The target is a diguanylate cyclase from Rhodospirillales.

Target sequence (possibly a single domain): MANQFRSEPVYNIGHVNEYALDRDSHPSGHHPHSPYPQNEPPHVPHSVADVASILGLPDAAITPAVLKAVTGLLSEADRLRWMESQNRRRQAYLEGLAERDPVVPALNRRGFIRELEALLSTGHGSGTLVLLHVAGIEHLRQIQGLAAGDGALRHVTAHLVGSLRTSDPVGLMGGSDFALLLSGTELTDARDKVRDVMERINQQPFYWQGDVHSFALFSGYHVLQPGENAESAIAAADRARRGLPG

Starting nanobody binder (numbered sequentially, like the target): QVQLQESGGGLVQAGGSLRLSCTTSGLTSSIKLLSWFRQAPGEEREFVGAIMLADGSTDYADSVKGRFTISRDNAKNTFYLQMNSLKTEDTAVYYCAAAKRNYIGSLEDVDYWGQGTQVTVSS

Folding the sequences together gives this model.
């Protein structure tokens, strides 16, 4: 069994390298934000040979004035590249915060749709989209409050994340509905894998304040089709979950 | 041998109410879910609602939530679907179903089906 609580700061999603459960306490020191903030870019000196090569001139033709002028431009280019790199890292960090669910260690609806769109846009993307409805959580919220419902969602999420590959995005789409993207996985294998997870959840009841709770699970499957968009794929999986082909 | 038989279907005006019954026989302790499905002409079979036998909790499809209620009478080996505020789009054949697991992800996860009862809602 993988060390999902201690070794991985990454959610079980294919394109975002983040497990959330033990991020603040894990001993590896891996951080979700920039590992080394700096006020200024690293300085890289430029030699006469570098300047001569850029200009297509012999080393001897590089006067002190030319060296100073070109070195200044190269330093400014280095600064701009560094700033762009830092801005991209900051943007990715902020997007990560916007795309994760605030309660469970999974993507929110926006983040899941982005992962699905990314797979569909590659032209090589294949796999099975799964929608999973967890019945009984709303009833639990009504009788024992929001914290109980949140705990139940975390319980289900832990089993989903722990049972799937790190590359398989898991999202909470709202309420008690989860989405799974099983990339490169055919229908039969996806059904078998999800059935195993559902059975595990069924065998592991949720305990809350002296009471034991079990939940009913309803899954639907959609094999990704060439050229479809994320909205149509989600709709197809949702119809399959609701209708259960007969 | 588990057997399920639906009854109580019929013709009803929009806004009306109807109560469906599912009489069970041979129901073993291995059954975990009892549920209702429906199928309108030309459409796929659709989940309506379920009752978990362990604690009696229920869940419903969004299209029927607040209008339909599932209940159970263990003494009569019967469970019910009370349908209120009926709409023409509720017209369908209604099936009761039983499953040995607390999950349904494909047809094979339903272990037993009833024969169905027709509900027709006229405008």
């Amino acid at each position: 069994m993988a060390n999902q609580f201690r070794s991985e700061p990454v959610y079980n999603i294919g394109h975002v390298n983040e497990y959330a459960l033990d991020r603040d306490s894990h001993p590896s020191g891996h951080h979700p934000h920039s590992p080394y903030p700096q006020n200024e870019p690293p300085h890289v000196p430029h030699s006469v040979a570098d300047v001569a090569s850029i200009l297509g001139l012999p080393d001897a033709a590089i006067t002190p004035a030319v060296l100073k002028a070109v070195t200044g431009l190269l330093s400014e280019a280095d600064r701009l590249r560094w700033m762009e790199s830092q801005n991209r890292r900051r943007q990715a960090y902020l997007e990560g915060l916007a795309e994760r669910d605030p309660v469970v260690p999974a993507l929110n609806r926006r983040g899941f749709i982005r992962e699905l769109e990314a797979l569909l846009s590659t032209g090589h993307g294949s796999g099975t989209l799964v929608l999973l409805h967890v019945a009984g959580i709303e009833h639990l919220r009504q009788i024992q409050g929001l914290a109980a419902g949140d705990g139940a969602l975390r319980h289900v999420t832990a089993h989903l994340v722990g049972s799937l590959r790190t590359s398989d995005p898991v999202g909470l789409m709202g309420g008690s509905d989860f989405a799974l993207l099983l990339s490169g996985t055919e229908l039969t294998d996806a059904r078998d894998k999800v059935r195993d997870v559902m059975e595990r959840i069924n065998q592991q009841p949720f305990y809350w304040q002296g009471d034991v709770h079990s939940f009913a699970l309803f899954s639907g499957y959609h094999v990704l089709q060439p050229g479809e968009n994320a909205e149509s794929a989600i709709a197809a999986a949702d119809r399959a979950r609701r209708g259960l082909p007969g | 041998q588990v057997q399920l038989q639906e009854s109580g279907g019929g013709l009803v005006q929009a806004g009306g109410s109807l109560r469906l019954s599912c009489t069970t026989s041979g129901l073993t302790s291995s059954i975990k879910l009892l549920s209702w499905f429906r199928q309108a002409p030309g459409e796929e079979r659709e989940f309506v609602g379920a009752i978990m036998l362990a604690d009696g909790s229920t869940d419903y499809a969004d299209s029927v939530k607040g209008r339909f209620t599932i209940s159970r009478d263990n003494a009569k080996n019967t469970f019910y679907l009370q349908m209120n505020s009926l709409k023409t789009e509720d017209t369908a054949v209604y099936y009761c179903a039983a499953a040995k697991r607390n999950y349904i992800g494909s047809l094979e996860d339903v272990d037993y089906w009833g024969q169905g009862t027709q509900v027709t809602v006229s405008s």

Every structure and outcome here is a computed prediction, and none comes from a binding experiment.

## Round 1: A54S and E108D

The binder's A54, in CDR2, has no steady target contact, while E108, in CDR3, only grazes the target's R195. With A54S and E108D, would the modelled complex be more or less stable?

Result: About equally stable. Neither new residue holds a contact, so both positions seem peripheral, although the binder's L107 loses the target's G246. The starting design remains the parent sequence.

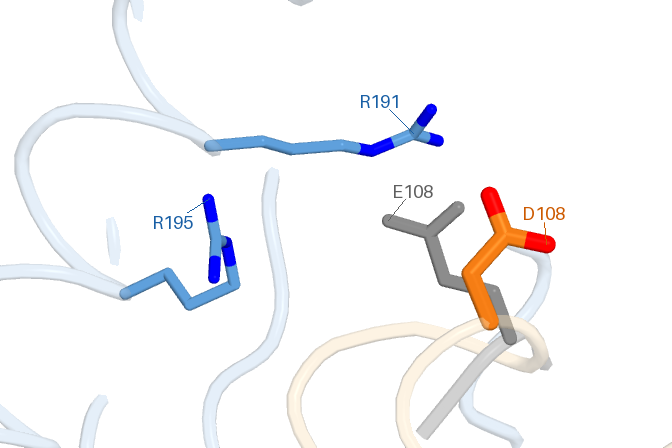
E108D near the target's R191 and R195, with the old side chain gray, the new one orange and target residues blue. In every panel, a dashed line is a polar contact in that particular model; the discussion ignores those that don't recur across predictions.

## Round 2: M52I and S106G

In CDR2, M52 rests against the target's F215 and A216; in CDR3, S106 brushes the target's R195 and L244. Say we introduce M52I and S106G. Gain, loss, or no real change in predicted binding?

Result: Gain. I52 packs against the target's A135 and A216, and G106 just reaches its L244. A stiffer, branched side chain may suit this nonpolar patch, but either change could be responsible. Both enter the parent sequence.

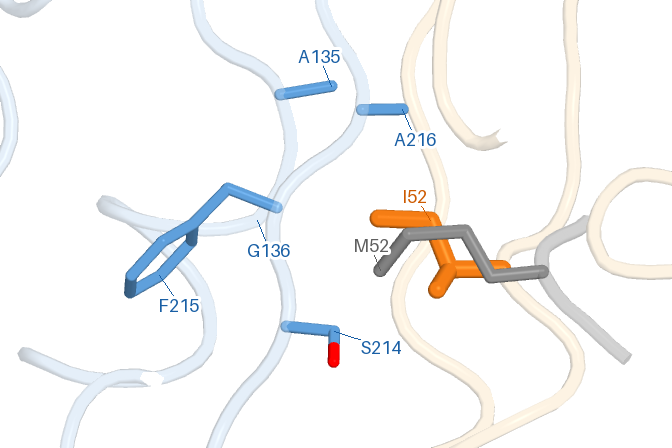
M52I beside the target's A135, F215 and A216.

## Round 3: I52V

The binder's I52 now sits against the target's A135 and A216. Can I52V be regarded as beneficial for predicted binding?

Result: No, it is detrimental. V52 only skims the target's A216, and the binder's S57 loses the target's H139. One carbon shorter, valine probably cannot fill the space. We keep isoleucine.

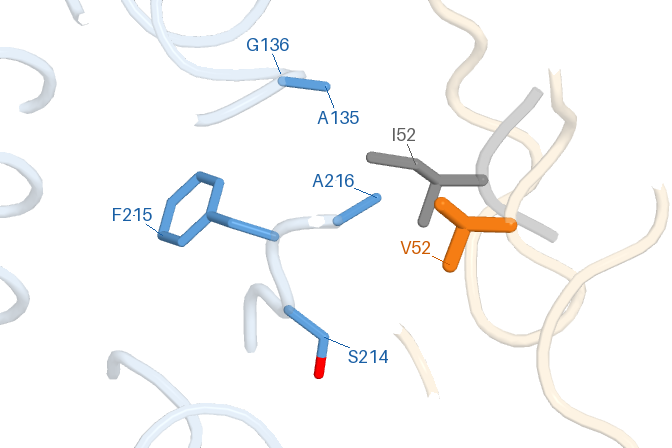
I52V beside the target's A135 and A216.

## Round 4: G105R

G105, in CDR3, lightly touches the target's R191, M198, S219 and Y221. What does G105R do to predicted binding?

Result: It impairs binding severely. No reliable pose emerges, and the change is dropped. A long side chain probably lacks room here, and nearby target arginines may repel its charge.

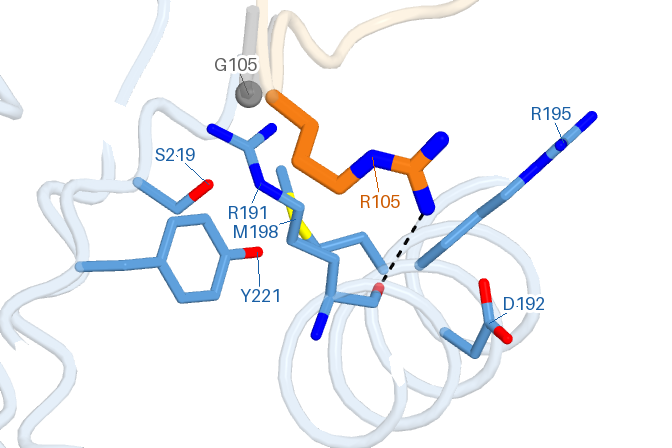
G105R among the target's R191, R195, M198, S219 and Y221.

## Round 5: A50W and L107V

The binder's A50, in CDR2, grazes the target's F218, and L107, in CDR3, grazes the target's L244. Is the A50W/L107V variant predicted to bind worse?

Result: Yes, worse. W50 packs against the target's A135 and F218, while V107 has no steady contact. The binder's L33 and D59 lose packing, so tryptophan may be crowding its neighbors. Neither change stays.

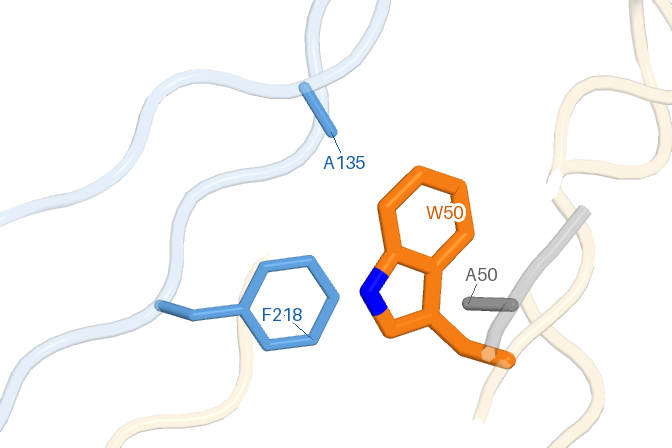
A50W beside the target's A135 and F218.

## Round 6: L33Y and S57P

L33, in CDR1, leans on the target's A216, and S57, in CDR2, on its H139. With L33Y and S57P, would the modelled complex be more or less stable?

Result: Much less stable. The binder has no dependable placement. Tyrosine may be too bulky, or proline may distort CDR2; both are discarded.

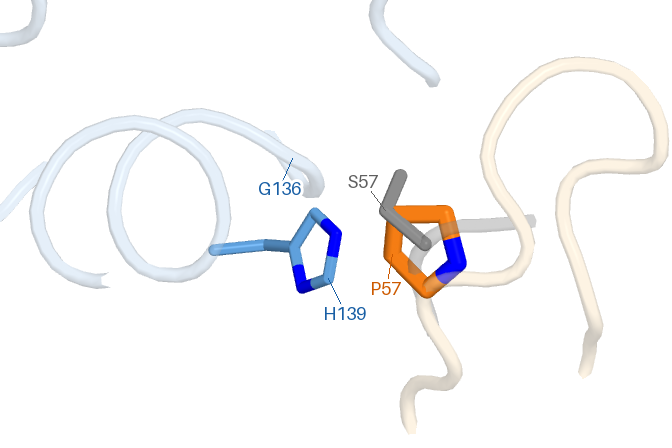
S57P near the target's G136 and H139.

## Round 7: S57K and D59P

In CDR2, S57 meets the target's H139, while D59 hydrogen-bonds to the target's H133 and packs against that residue and A135. Say we introduce S57K and D59P. Gain, loss, or no real change in predicted binding?

Result: Loss. Neither new residue holds a contact, the pose shifts, and the binder's L33, F47 and I52 lose interactions too. Proline cannot replace aspartate's hydrogen bond, which may help anchor the loop. The parent sequence stands.

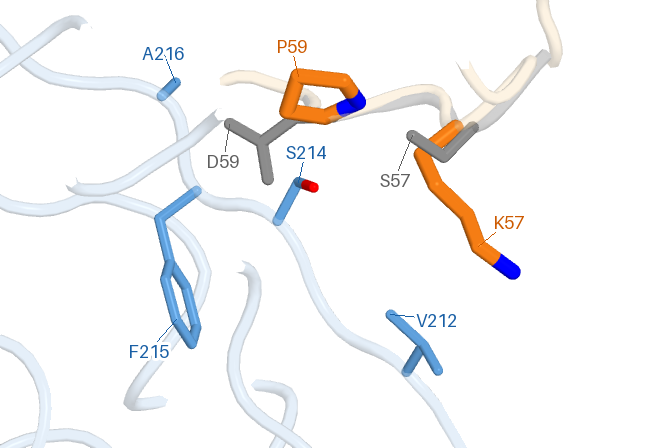
D59P and S57K with the target's V212, S214, F215 and A216, the old binder laid onto the new pose.

## Round 8: G105D

The binder's G105 has only glancing contact with the target's R191, M198, S219 and Y221. Can G105D be regarded as beneficial for predicted binding?

Result: No, it is detrimental. D105 forms a salt bridge with the target's R195 and hydrogen bonds with its S219 and Y221. However, two backbone hydrogen bonds disappear: binder F47 to target R242, and binder I104 to target S219. Making room for aspartate apparently costs more than it returns, so glycine stays.

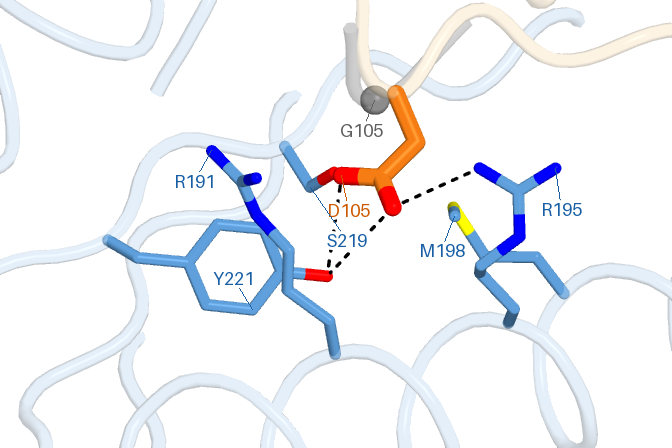
G105D among the target's R195, M198, S219 and Y221.

## Round 9: G105S and D109E

Along from the lightly engaged G105 in CDR3, D109 forms a salt bridge with the target's R195. What do G105S and D109E do to predicted binding?

Result: They impair it. S105 packs against the target's S219 and Y221, and E109 keeps the bridge. But the binder's L33, R101 and N102 lose interactions with the target's A216, E199 and N202, respectively. Even a little added bulk may displace CDR3. Both changes are dropped.

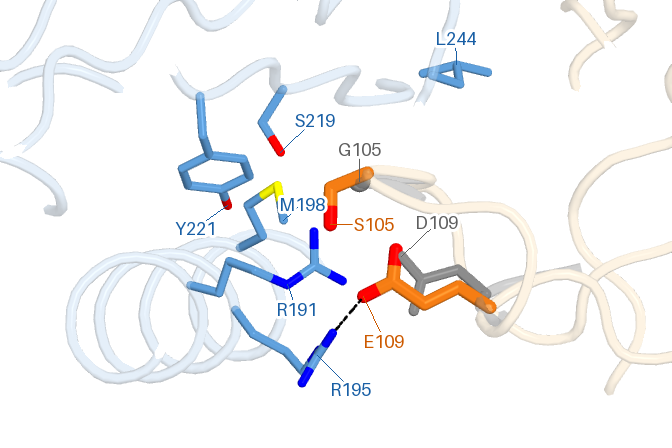
G105S and D109E near the target's R195, S219 and Y221.

## Round 10: N102D and Y103F

In CDR3, N102 hydrogen-bonds to the target's N202 and L217 backbone. Y103 lies against the target's M198, E199 and L217, hydrogen-bonding to E199. Is the N102D/Y103F variant predicted to bind worse?

Result: Yes, worse. Packing and the backbone bond survive, but the hydrogen bonds to the target's N202 and E199 do not. Their loss plausibly explains the result, and the parent sequence is unchanged.

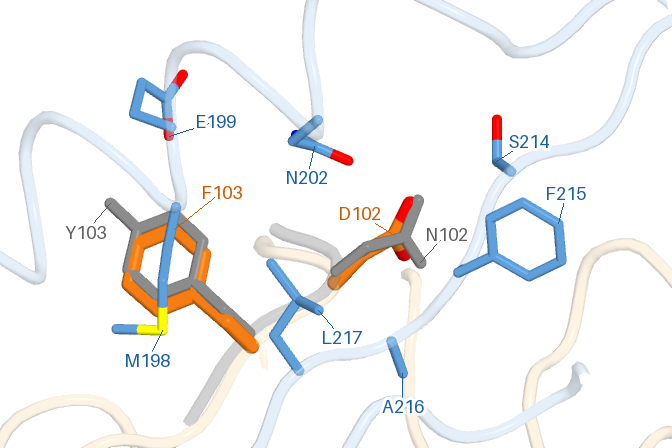
N102D and Y103F beside the target's M198, E199, N202 and L217.

## Round 11: L107S

The binder's L107 makes only slight contact with the target's L244. With L107S, would the modelled complex be more or less stable?

Result: Much more stable. S107 and the binder's framework W113 both pack against the target's L244, and framework R45 gains a backbone hydrogen bond to it. The binder's N102 gives up one bond to the target's N202. A small polar residue seems to let the target's tail settle against the framework. L107S joins the parent sequence.

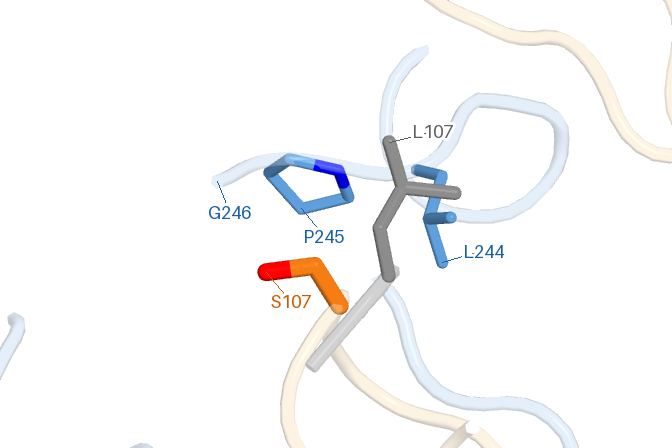
L107S beside the target's L244, P245 and G246.

## Round 12: L33W and G105L

The binder's L33 now packs against the target's A216 and F218, while G105 brushes the target's M198, S219 and Y221. Say we introduce L33W and G105L. Gain, loss, or no real change in predicted binding?

Result: A large loss. No trustworthy pose is found. Both changes add bulk where space is probably tight, and neither is kept.

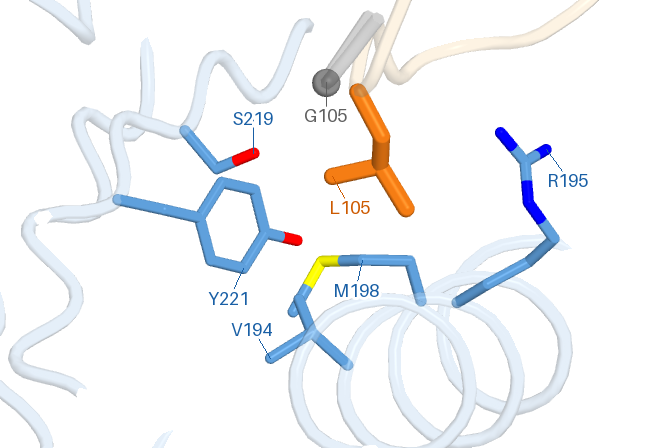
G105L among the target's M198, S219 and Y221.

## Round 13: D59G and G105F

The binder's D59 holds the target's H133 and A135, and G105 skims the target's M198, S219 and Y221. Can D59G with G105F be regarded as beneficial for predicted binding?

Result: No, it is strongly detrimental. The pose becomes uncertain. Removing a hydrogen-bonding side chain and inserting a ring at 105 could each be to blame. Both are discarded.

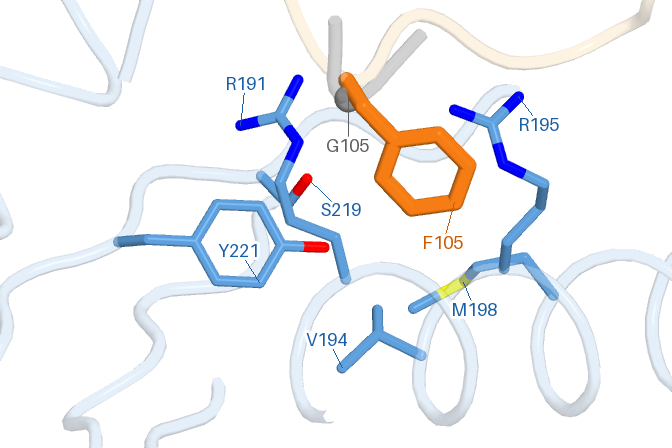
G105F among the target's R195, M198, S219 and Y221.

## Round 14: K32Q and S57A

K32, in CDR1, has no steady target contact, and S57 rests on the target's H139. What do K32Q and S57A do to predicted binding?

Result: They enhance it. Q32 just reaches the target's N202, and A57 still meets its H139, suggesting that serine's hydroxyl is dispensable. These contacts do little to explain the gain. Both changes enter the parent sequence.

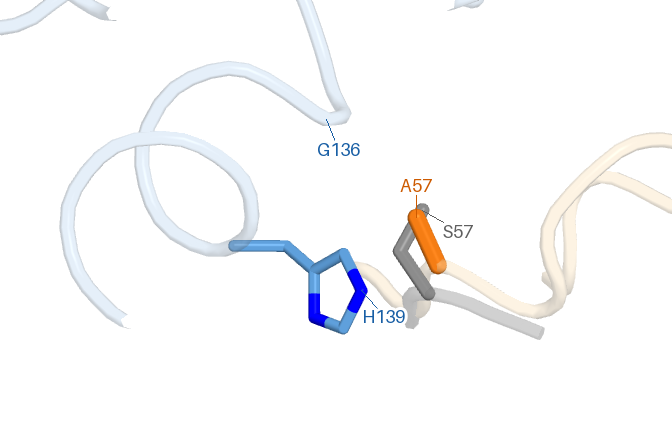
S57A near the target's G136 and H139.

## Round 15: R101F and Y103S

The binder's R101 forms a salt bridge with the target's E199. Y103 hydrogen-bonds to the same glutamate and spreads over the target's R195, M198, N202 and L217. Is the R101F/Y103S variant predicted to bind worse?

Result: Yes, far worse. No convincing pose remains, probably because both the positive charge and the broad aromatic contact are gone. The parent sequence stands.

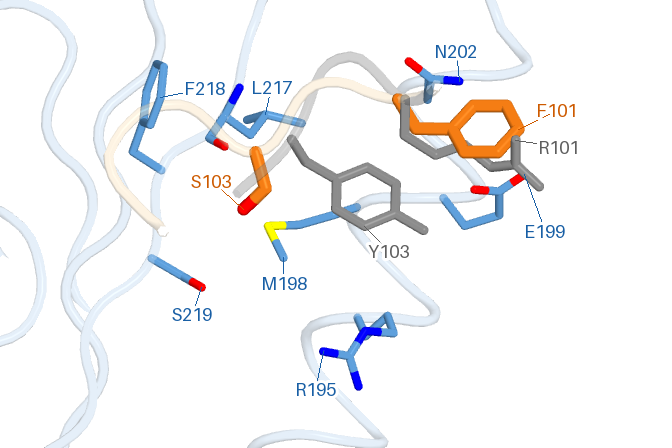
R101F and Y103S near the target's M198, E199 and L217, the variant laid onto the earlier design's pose.

## Round 16: I52V and A54S

The binder's I52 now packs against the target's F215 and A216, and A54 grazes the target's S214. With I52V and A54S, would the modelled complex be more or less stable?

Result: Much less stable. V52 only brushes the target's S214 and A216, while S54 still grazes S214. Lost packing fits round 3, though it hardly explains so large a drop. Neither change stays.

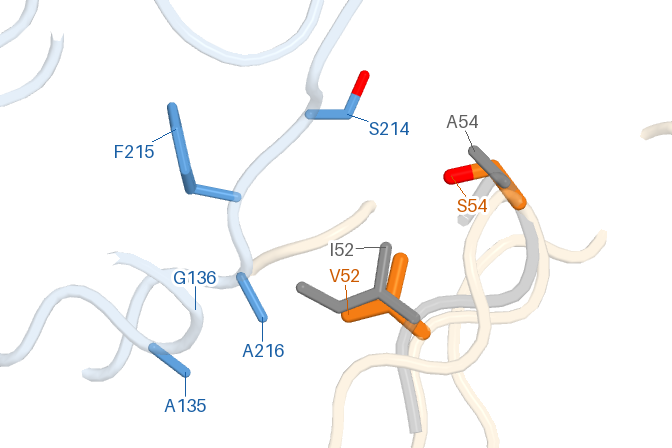
I52V and A54S near the target's S214, F215 and A216.

## Round 17: I52V and D59N

The binder's I52 covers the target's F215 and A216, while D59 hydrogen-bonds to the target's H133. Say we introduce I52V and D59N. Gain, loss, or no real change in predicted binding?

Result: A large loss. The pose is unreliable, and both changes are dropped. Valine already hurts alone, so the cost of removing aspartate's charge remains unclear.

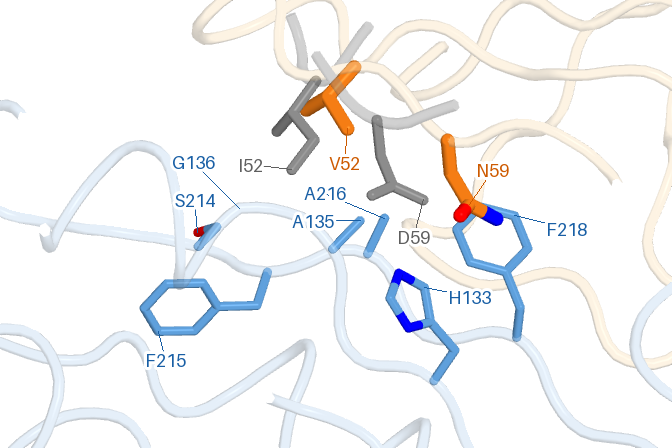
I52V and D59N near the target's H133, A135, F215 and A216.

## What this target wants

The best design comes from round 14 and carries K32Q, M52I, S57A, S106G and L107S. It has a confidently modelled interface and is predicted to bind far better than the start.

Final sequence: QVQLQESGGGLVQAGGSLRLSCTTSGLTSSIQLLSWFRQAPGEEREFVGAIILADGATDYADSVKGRFTISRDNAKNTFYLQMNSLKTEDTAVYYCAAAKRNYIGGSEDVDYWGQGTQVTVSS

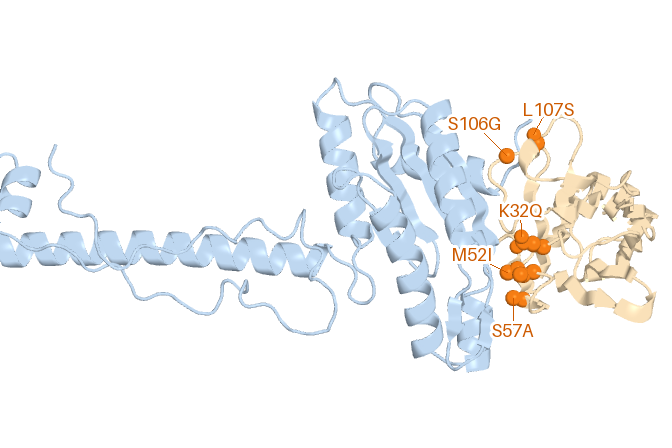
The final complex, target pale blue and binder pale orange, with side chains that differ from the start as orange spheres.

The predictions favor a CDR3 whose N102 and I104 pair, backbone to backbone, with the target's strand at L217 and S219. Beside them, the binder's Y103 offers a ring and a hydroxyl to the target's helix, while R101 and D109 complement the target's E199 and R195.

They also favor medium-sized hydrophobic residues at binder positions 33 and 52, over the target's F215, A216 and F218, with a small residue at 57 and aspartate at 59 facing the target's H139 and H133. Serine at 107 appears to help framework F37, R45 and W113 hold the target's L244, while framework F47 engages the target's F218 and R242.

Avoid valine at binder position 52 and any side chain at 105, where every variant tried fares worse. Large aromatics at 33 or 50 and prolines in CDR2 are also suspect, though they appear only in paired changes. In these models, extra contacts do not pay when they disturb existing packing and backbone bonds.